Student: How does an antibody grip a site made mostly of loops, where small side chains such as threonine and alanine offer little surface and polar groups need partners once water is displaced? The target is a DUF2190 family protein from Micrococcales, possibly a single domain of it.

Target sequence: MAGQNVIVALSISPQVLLSQQLAITEAALYTVPAATSVKIAQGTLCNVTSAPVVVYLSIVKAGGTMGDGTHRVISGYSLLANDTLSLRDYLGGAMLGPGDFIAGYSSTATAVDLVISGTVHA

Starting antibody Fv, numbered sequentially along each chain: VH: EVQLVESGGGLVQPGGSLRLSCAASEFTLSSYAMSWVRQAPGKGLEWVSVIYKGGDTHYADSVKGRFTISRDSSKNTLYLQMNSLRAEDTAVYYCARTIDDLYFDYWGQGTLVTVSS VL: DIQMTQPPSPLFASVGDRVTITCRASQSISYELAWYQQKPGKAPKLLIYKASTLASGVPSRFSGSGSETEFTLTISSLQPDDFATYYCQQSYQLPITFGQGTKVEIK

In silico complex, binder last:
């Protein structure tokens, strides 16, 4: 077997993988580094505004196209004012290989905070 | 230099259809979110539609269900299919490239669509 | 939808004047605002984005300020090339919306 996997990794590093606000345009938010595997533990989407905001989130294999509607983990979810969505049941345990990425956006700029944590296996 | 050239405008009757094209040069169109913005004669600017880098599309309420934005990466060309045209769709239609969160940094010269009986 | 309001047009000015154009949003848009210049028969040109960031190739006499609901475009010393219509645009929330425009004319 080529590349890294969680059973034979030389190191295992628990960490926050990304912590940022979603933009109004879709973007890749986290890309797994070369020679690395990642297991997502949990995450949250938090609407920091007083109005509902619609959110989009995808996991895409290396070389894949984001935003074509085929890689969605969350597609058009209305996140209520000042509310938080736990991502544990949607993303927890997801295994990502080198170049795989998380993409997303929201309907309102500066409105939704995304935090995802997991383990990096190098 | 970055260049956007619209074509396909013309005179059409209400209820008719028209397809606008926007040819891009000096950049890869699919690497940017692209928008259509229109301007009725003597009036202000109105955003019409966007296609994101990954292909998601969004529309103004006034055109939703009637207009379809698309692109062909092999031709480096953006399209706007306009169906069920109404008199209030009469405008110059601009193709615009976006940067960051939907700021329009390059615009074509526009193509005029006139909808009248 | 977020309404963008600009003051009544036209705004009369002379070459050399300091010109201030305002834009009001119907709700807070943080700093997600752009300014465009448009001359008759031409496409709009981006001047300012993110309220205060000067776009590439735009003369330094243009500046932007403001946040939340109140925004200002300033031309520090009006030049003959600056007689045009100016639009504000919010990028805070879909659908994207523009102000009605403020035309700067010679007086």
């Amino acid at each position: 077997m080529a590349g890294q996997n969680v059973i034979v990794a030389l190191s295992i590093s628990p960490q926050v993988l990304l912590s940022q606000q979603l933009a109004i345009t879709e973007a890749a938010l986290y890309t797994v580094p070369a020679a690395t595997s990642v297991k997502i533990a949990q995450g949250t989407l938090c609407n920091v505004t007083s109005a509902p905001v619609v959110v989009y989130l995808s996991i895409v294999k290396a070389g894949g196209t984001m935003g074509d509607g085929t890689h969605r983990v969350i597609s058009g979810y209305s996140l209520l004012a000042n509310d938080t969505l736990s991502l544990r049941d949607y993303l927890g345990g997801a295994m990502l290989g080198p170049g795989d990425f998380i993409a997303g956006y929201s309907s309102t700029a500066t409105a939704v905070d995304l935090v995802i944590s997991g383990t990096v296996h190098a | 230099e970055v260049q956007l050239v619209e074509s396909g405008g013309g005179l059409v009757q209400p209820g008719g259809s028209l397809r606008l094209s926007c040819a891009a040069s000096e950049f890869t169109l699919s690497s940017y979110a692209m928008s259509w913005v229109r301007q009725a004669p003597g009036k202000g600017l109105e955003w019409v539609s966007v296609i994101y880098k990954g292909g998601d599309t969004h529309y103004a309420d006034s055109v939703k269900g009637r207009f379809t934005i698309s692109r062909d990466s092999s031709k480096n060309t953006l399209y706007l299919q306009m169906n069920s045209l109404r008199a209030e769709d009469t405008a110059v239609y601009y193709c615009a490239r976006t940067i960051d969160d939907l700021y329009f940094d390059y615009w074509g010269q526009g193509t005029l669509v006139t909808v009248s009986s | 939808d977020i309404q963008m309001t600009q003051p009544p047009s036209p705004l009369f000015a002379s070459v050399g004047d300091r010109v201030t154009i305002t834009c009001r949003a119907s709700q807070s848009i943080s700093y997600e605002l752009a300014w465009y210049q448009q001359k008759p028969g031409k496409a709009p040109k981006l001047l300012i984005y993110k309220a205060s960031t000067l776009a590439s190739g735009v003369p330094s006499r243009f500046s932007g300020s403001g946040s939340e609901t109140e925004f200002t475009l300033t031309i520090s010393s009006l030049q003959p090339d600056d007689f045009a219509t100016y639009y504000c645009q919010q990028s805070y929330q879909l659908p994207i919306t523009f102000g009605q425009g403020t035309k700067v004319e010679i007086k």

Tutor: It has to match both shape and hydrogen bonding. All structures and binding effects here are computed, and none has been tested experimentally. Each candidate is compared with the template, the best design so far.

Student: What does light-chain Y92F in CDR-L3 do?

Tutor: The starting design has no reliable pose, so Tyr92 has no assignable partner. The candidate ranks worse and also lacks a dependable pose. Phenylalanine keeps the ring but drops the hydroxyl, though no contact explains the decline.

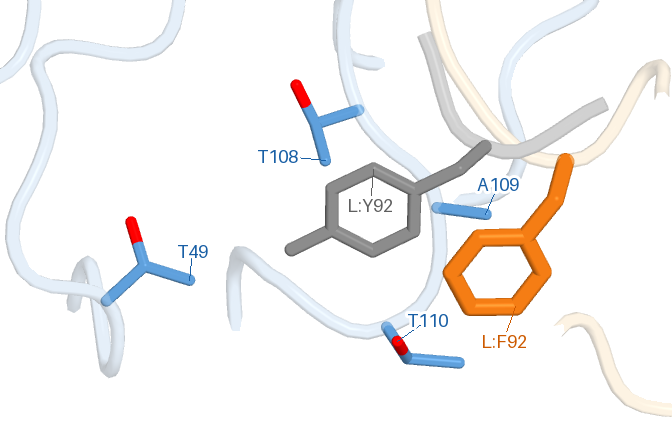
Light-chain Y92F near target Thr108 and Ala109, with the old side chain gray, the new one orange and target residues blue. In every panel, a dashed line is a polar contact in that particular model; the text follows the consensus of the predictions, so the two can differ.

Student: And heavy-chain G54D in CDR-H2?

Tutor: Gly54's contacts are likewise unknown. This mutation is predicted to be deleterious, and the pose stays uncertain. Aspartate adds charge and restricts the backbone, either of which might suit the loop poorly.

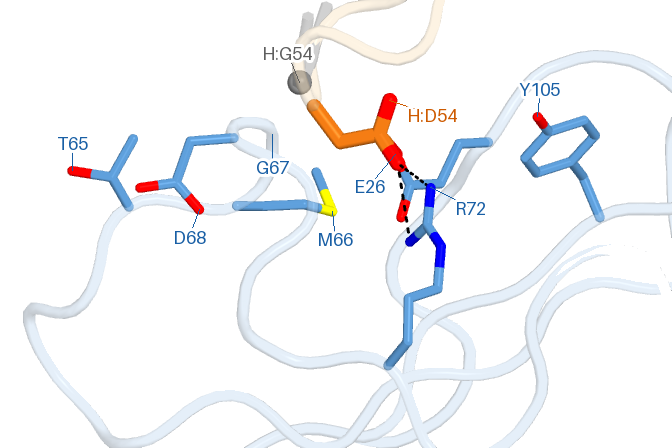
Heavy-chain G54D with target Glu26, Gly67 and Asp68.

Student: How about heavy-chain D56E, in the same loop?

Tutor: Asp56 cannot be placed against the target either. The model makes this candidate less likely to bind. Glutamate carries the same charge farther out, but with the pose still unresolved, the cause is unclear.

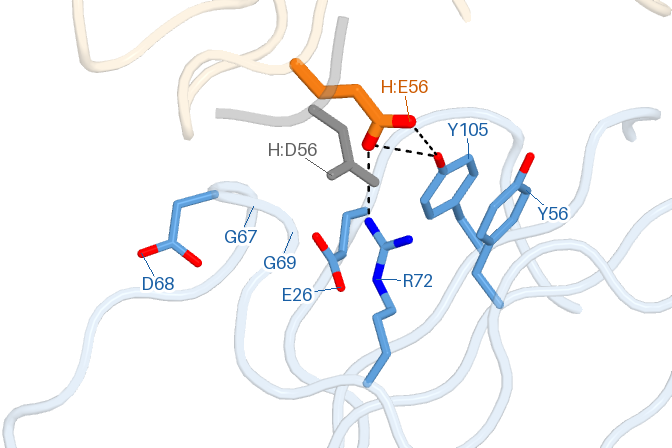
Heavy-chain D56E with target Tyr56, Arg72 and Tyr105.

Student: What happens with heavy-chain A33E in CDR-H1?

Tutor: Ala33 has no identifiable partner. The candidate ranks far better and becomes the template. A credible pose emerges, with Glu33 resting against target Thr25. The longer side chain may reach a surface that alanine cannot, although that contact alone hardly explains so large a gain.

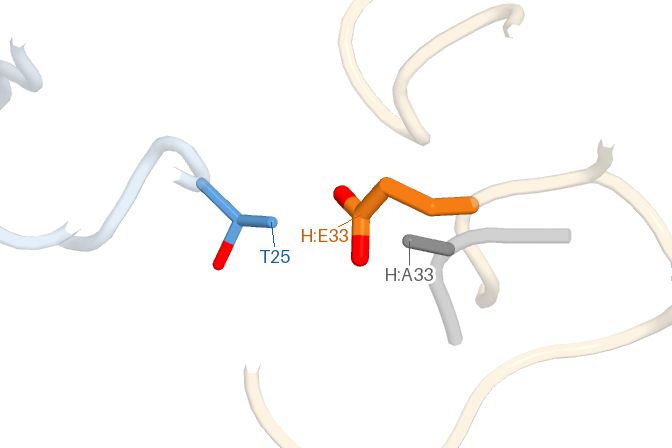
Heavy-chain A33E beside target Thr25.

Student: What about heavy-chain D100P in CDR-H3?

Tutor: Asp100 makes no consistent contact with the target. The mutation is predicted to be neutral, so the template stands. Proline finds no steady partner either, and light-chain Leu94 loses its packing on target Ile24. Position 100 probably contributes little directly.

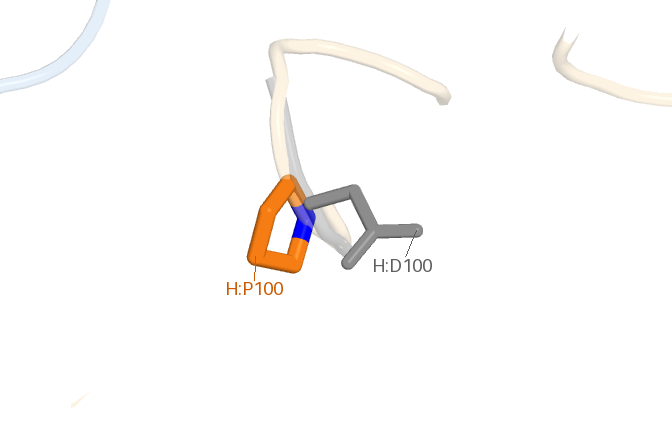
Heavy-chain D100P, with no target residue close enough to draw.

Student: And light-chain Y92T?

Tutor: In the template, Tyr92 lies against target Thr108 and Ala109 and forms a backbone-to-backbone hydrogen bond with Ala109. The candidate is predicted to bind more weakly. Threonine keeps the bond but loses the packing, and light-chain Glu32 slips off Ala109. New contacts, from heavy-chain Gly55 to target Gly67 and light-chain Gln93 to Thr108, apparently fail to compensate. Since phenylalanine also ranks worse, albeit without a reliable pose, both ring and hydroxyl may matter.

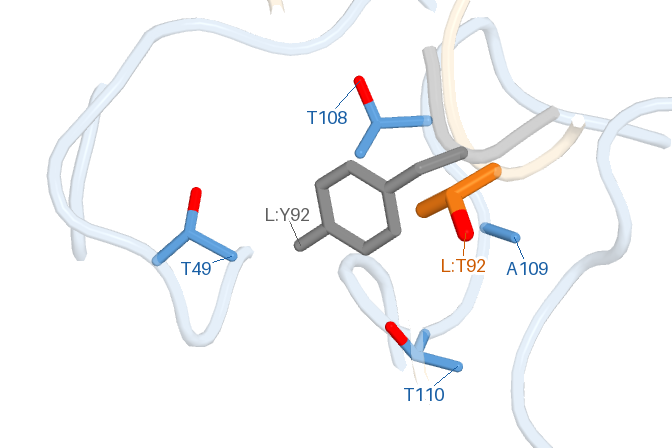
Light-chain Y92T with target Thr108, Ala109 and Thr110.

Student: What does heavy-chain D101E do in CDR-H3?

Tutor: Asp101 packs against target Ile24 and hydrogen-bonds to Thr25. The ranking is essentially unchanged, and aspartate stays. Glutamate gives up the bond but lies against Ala23 and Ile24, while light-chain Gln93 meets target Thr108. The bond may be dispensable, or the new packing may offset its loss.

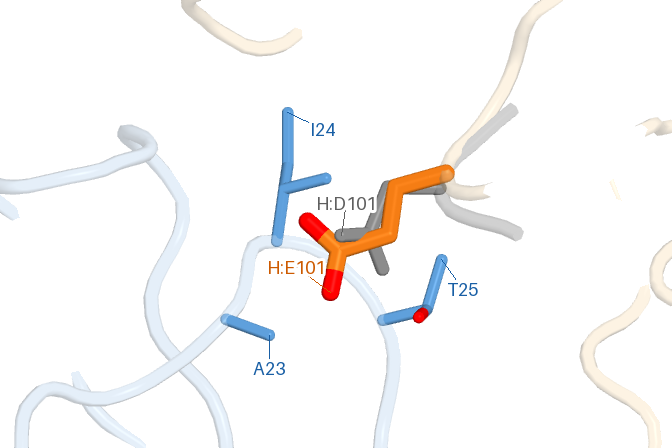
Heavy-chain D101E with target Ala23, Ile24 and Thr25.

Student: How does light-chain L94I fare in CDR-L3?

Tutor: Leu94 touches target Ile24, and its backbone hydrogen-bonds to that of Ser107. Predicted binding is about the same, so the template is retained. Isoleucine loses the Ile24 contact but preserves the backbone bond, which suggests that the main chain matters more here than the precise side-chain shape.

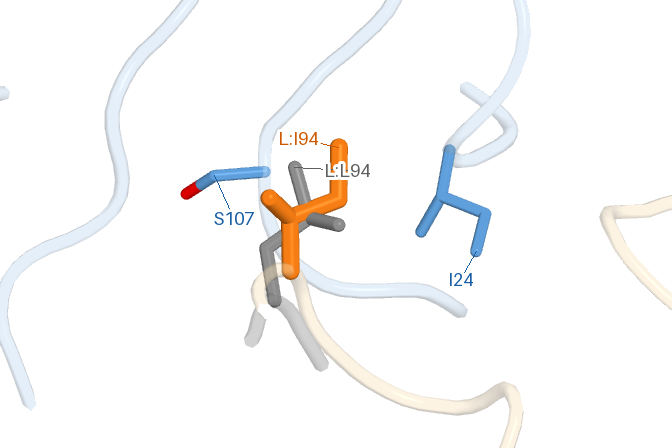
Light-chain L94I with target Ile24 and Ser107.

Student: And heavy-chain Y52N in CDR-H2?

Tutor: Tyr52 hydrogen-bonds to the backbone of target Ile24 and packs against Thr25 and Tyr105. This candidate is far less likely to bind, by the model, and no longer has a trustworthy pose. Asparagine can form hydrogen bonds, but probably lacks the reach and broad face needed to bridge the target's loop and strand.

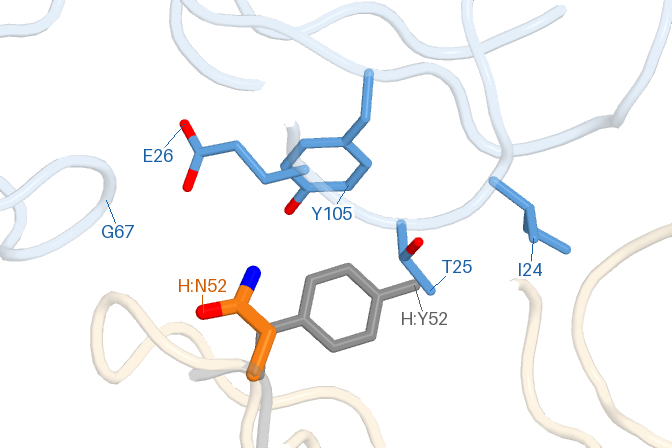
Heavy-chain Y52N laid onto the template's pose, with target Ile24, Thr25 and Tyr105.

Student: What about its neighbor, with heavy-chain K53G?

Tutor: Lys53 only grazes target Met66. The candidate ranks worse. Glycine just brushes Gly67 and Asp68, and such faint contacts explain little. Removing a positive charge near acidic target residues, or loosening the loop beside heavy-chain Tyr52, could be responsible.

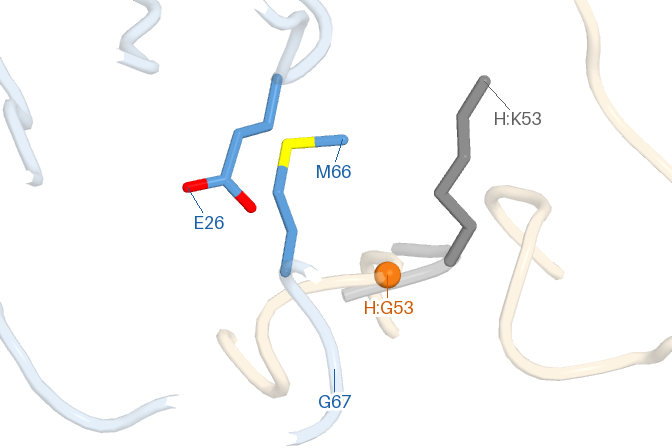
Heavy-chain K53G with target Glu26, Met66 and Gly67.

Student: What happens with heavy-chain D101S?

Tutor: The template still has Asp101 against target Ile24 and bonded to Thr25. The predicted effect is neutral, and the mutation is not kept. Serine scarcely reaches either residue, and light-chain Glu32 loses contact with target Ala109. Together with the glutamate result, this suggests that neither the charge nor the hydrogen bond at 101 is essential.

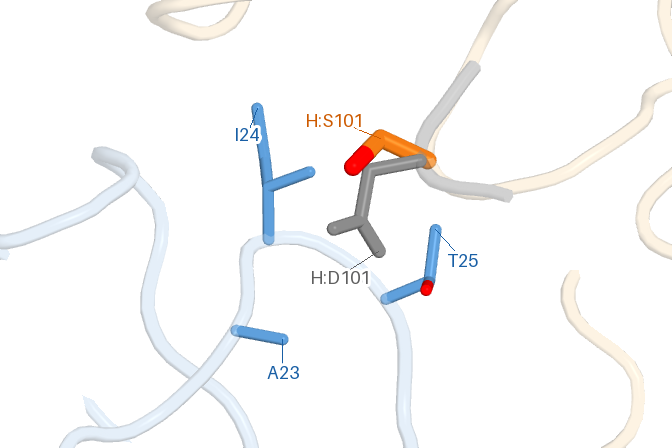
Heavy-chain D101S with target Ala23, Ile24 and Thr25.

Student: And light-chain E32F in CDR-L1?

Tutor: Glu32 rests on target Ala109. The candidate is predicted to bind more tightly and becomes the template, with heavy-chain A33E retained. Phe32 covers both Ala109 and Thr110. A nonpolar ring plausibly suits their methyl groups better than a carboxylate, which is costly to strip of water.

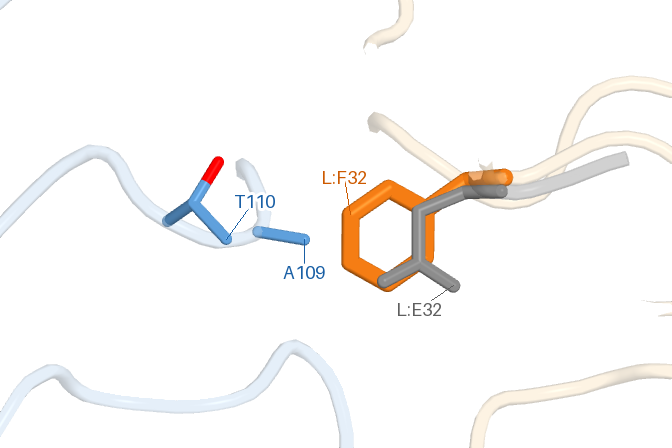
Light-chain E32F with target Ala109 and Thr110.

Student: How does heavy-chain D100I compare?

Tutor: In this template, Asp100 makes only glancing contact with target Thr25. The candidate ranks about level, so aspartate remains. Isoleucine is just as marginal, and heavy-chain Asp101 loses its bond to Thr25. As with proline, the side chain seems too peripheral for its chemistry to count much.

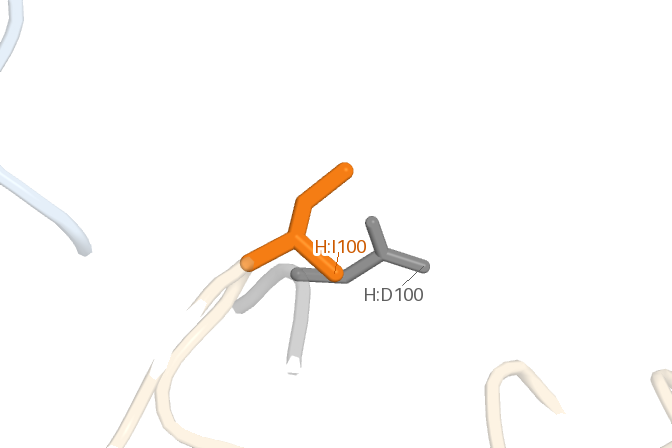
Heavy-chain D100I, with no target residue near enough to show.

Student: What does heavy-chain L102F do in CDR-H3?

Tutor: Leu102 sits against target Ile24 and Thr25. The mutation is predicted to be beneficial and joins the template. Phenylalanine covers the same residues, perhaps more fully, and the surroundings shift. Heavy-chain Glu33 and Lys53 gain hydrogen bonds to the backbone of target Glu26, though Glu33 also approaches its like charge. Meanwhile, heavy-chain Gly54 loses a backbone bond with target Asp68, and heavy-chain His58 and Asp101 stop packing on target Tyr105 and Ile24, respectively. The gain may therefore reflect this resettling as well as the ring itself.

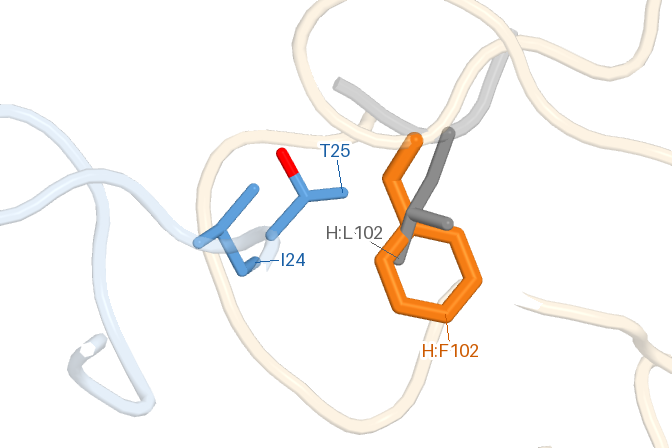
Heavy-chain L102F with target Ile24 and Thr25.

Student: Which design comes out best overall?

Tutor: The one carrying heavy-chain A33E+L102F and light-chain E32F. It ranks far better than the start, and its interface is predicted with confidence.

Final sequence: VH: EVQLVESGGGLVQPGGSLRLSCAASEFTLSSYEMSWVRQAPGKGLEWVSVIYKGGDTHYADSVKGRFTISRDSSKNTLYLQMNSLRAEDTAVYYCARTIDDFYFDYWGQGTLVTVSS VL: DIQMTQPPSPLFASVGDRVTITCRASQSISYFLAWYQQKPGKAPKLLIYKASTLASGVPSRFSGSGSETEFTLTISSLQPDDFATYYCQQSYQLPITFGQGTKVEIK

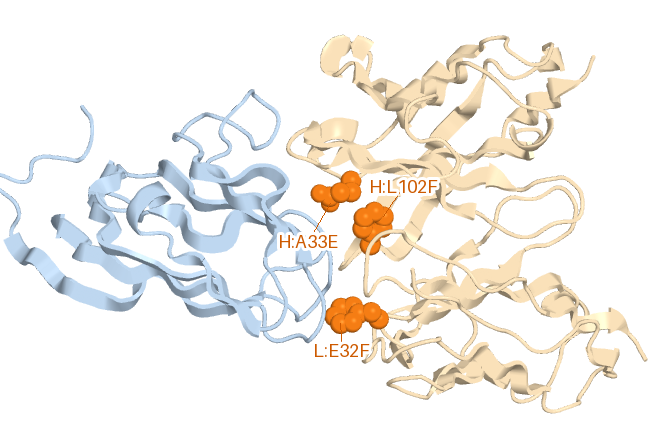
The final complex, with the target pale blue, the binder pale orange and side chains that differ from the start as orange spheres.

Student: So what does this target want from a binder?

Tutor: The predictions favor aromatic faces over its loops, supported by hydrogen bonds to its backbone. Around target Ile24, Thr25 and Glu26, that means heavy-chain Tyr52 and Phe102, with glutamate at 33 despite the nearby like charge, and lysine at 53. Heavy-chain Gly54 also bonds to Glu26 through its backbone. Heavy-chain Asp56 forms a salt bridge with target Arg72 and, like heavy-chain His58, packs on target Tyr56 and hydrogen-bonds to Tyr105.

Along target Ser107 to Thr110, the predictions favor rings at light-chain Phe32 and Tyr92. Light-chain residues 92 and 94 pair with the target's backbone, and Gln93 hydrogen-bonds to Thr108.

Heavy-chain positions 100 and 101 and light-chain 94 tolerate the substitutions tried, without gain. The model argues most strongly against shrinking heavy-chain Tyr52, and also against replacing light-chain Tyr92 or removing the side chain of heavy-chain Lys53. Heavy-chain G54D and D56E are disfavored too, though that evidence comes from designs without a reliable pose.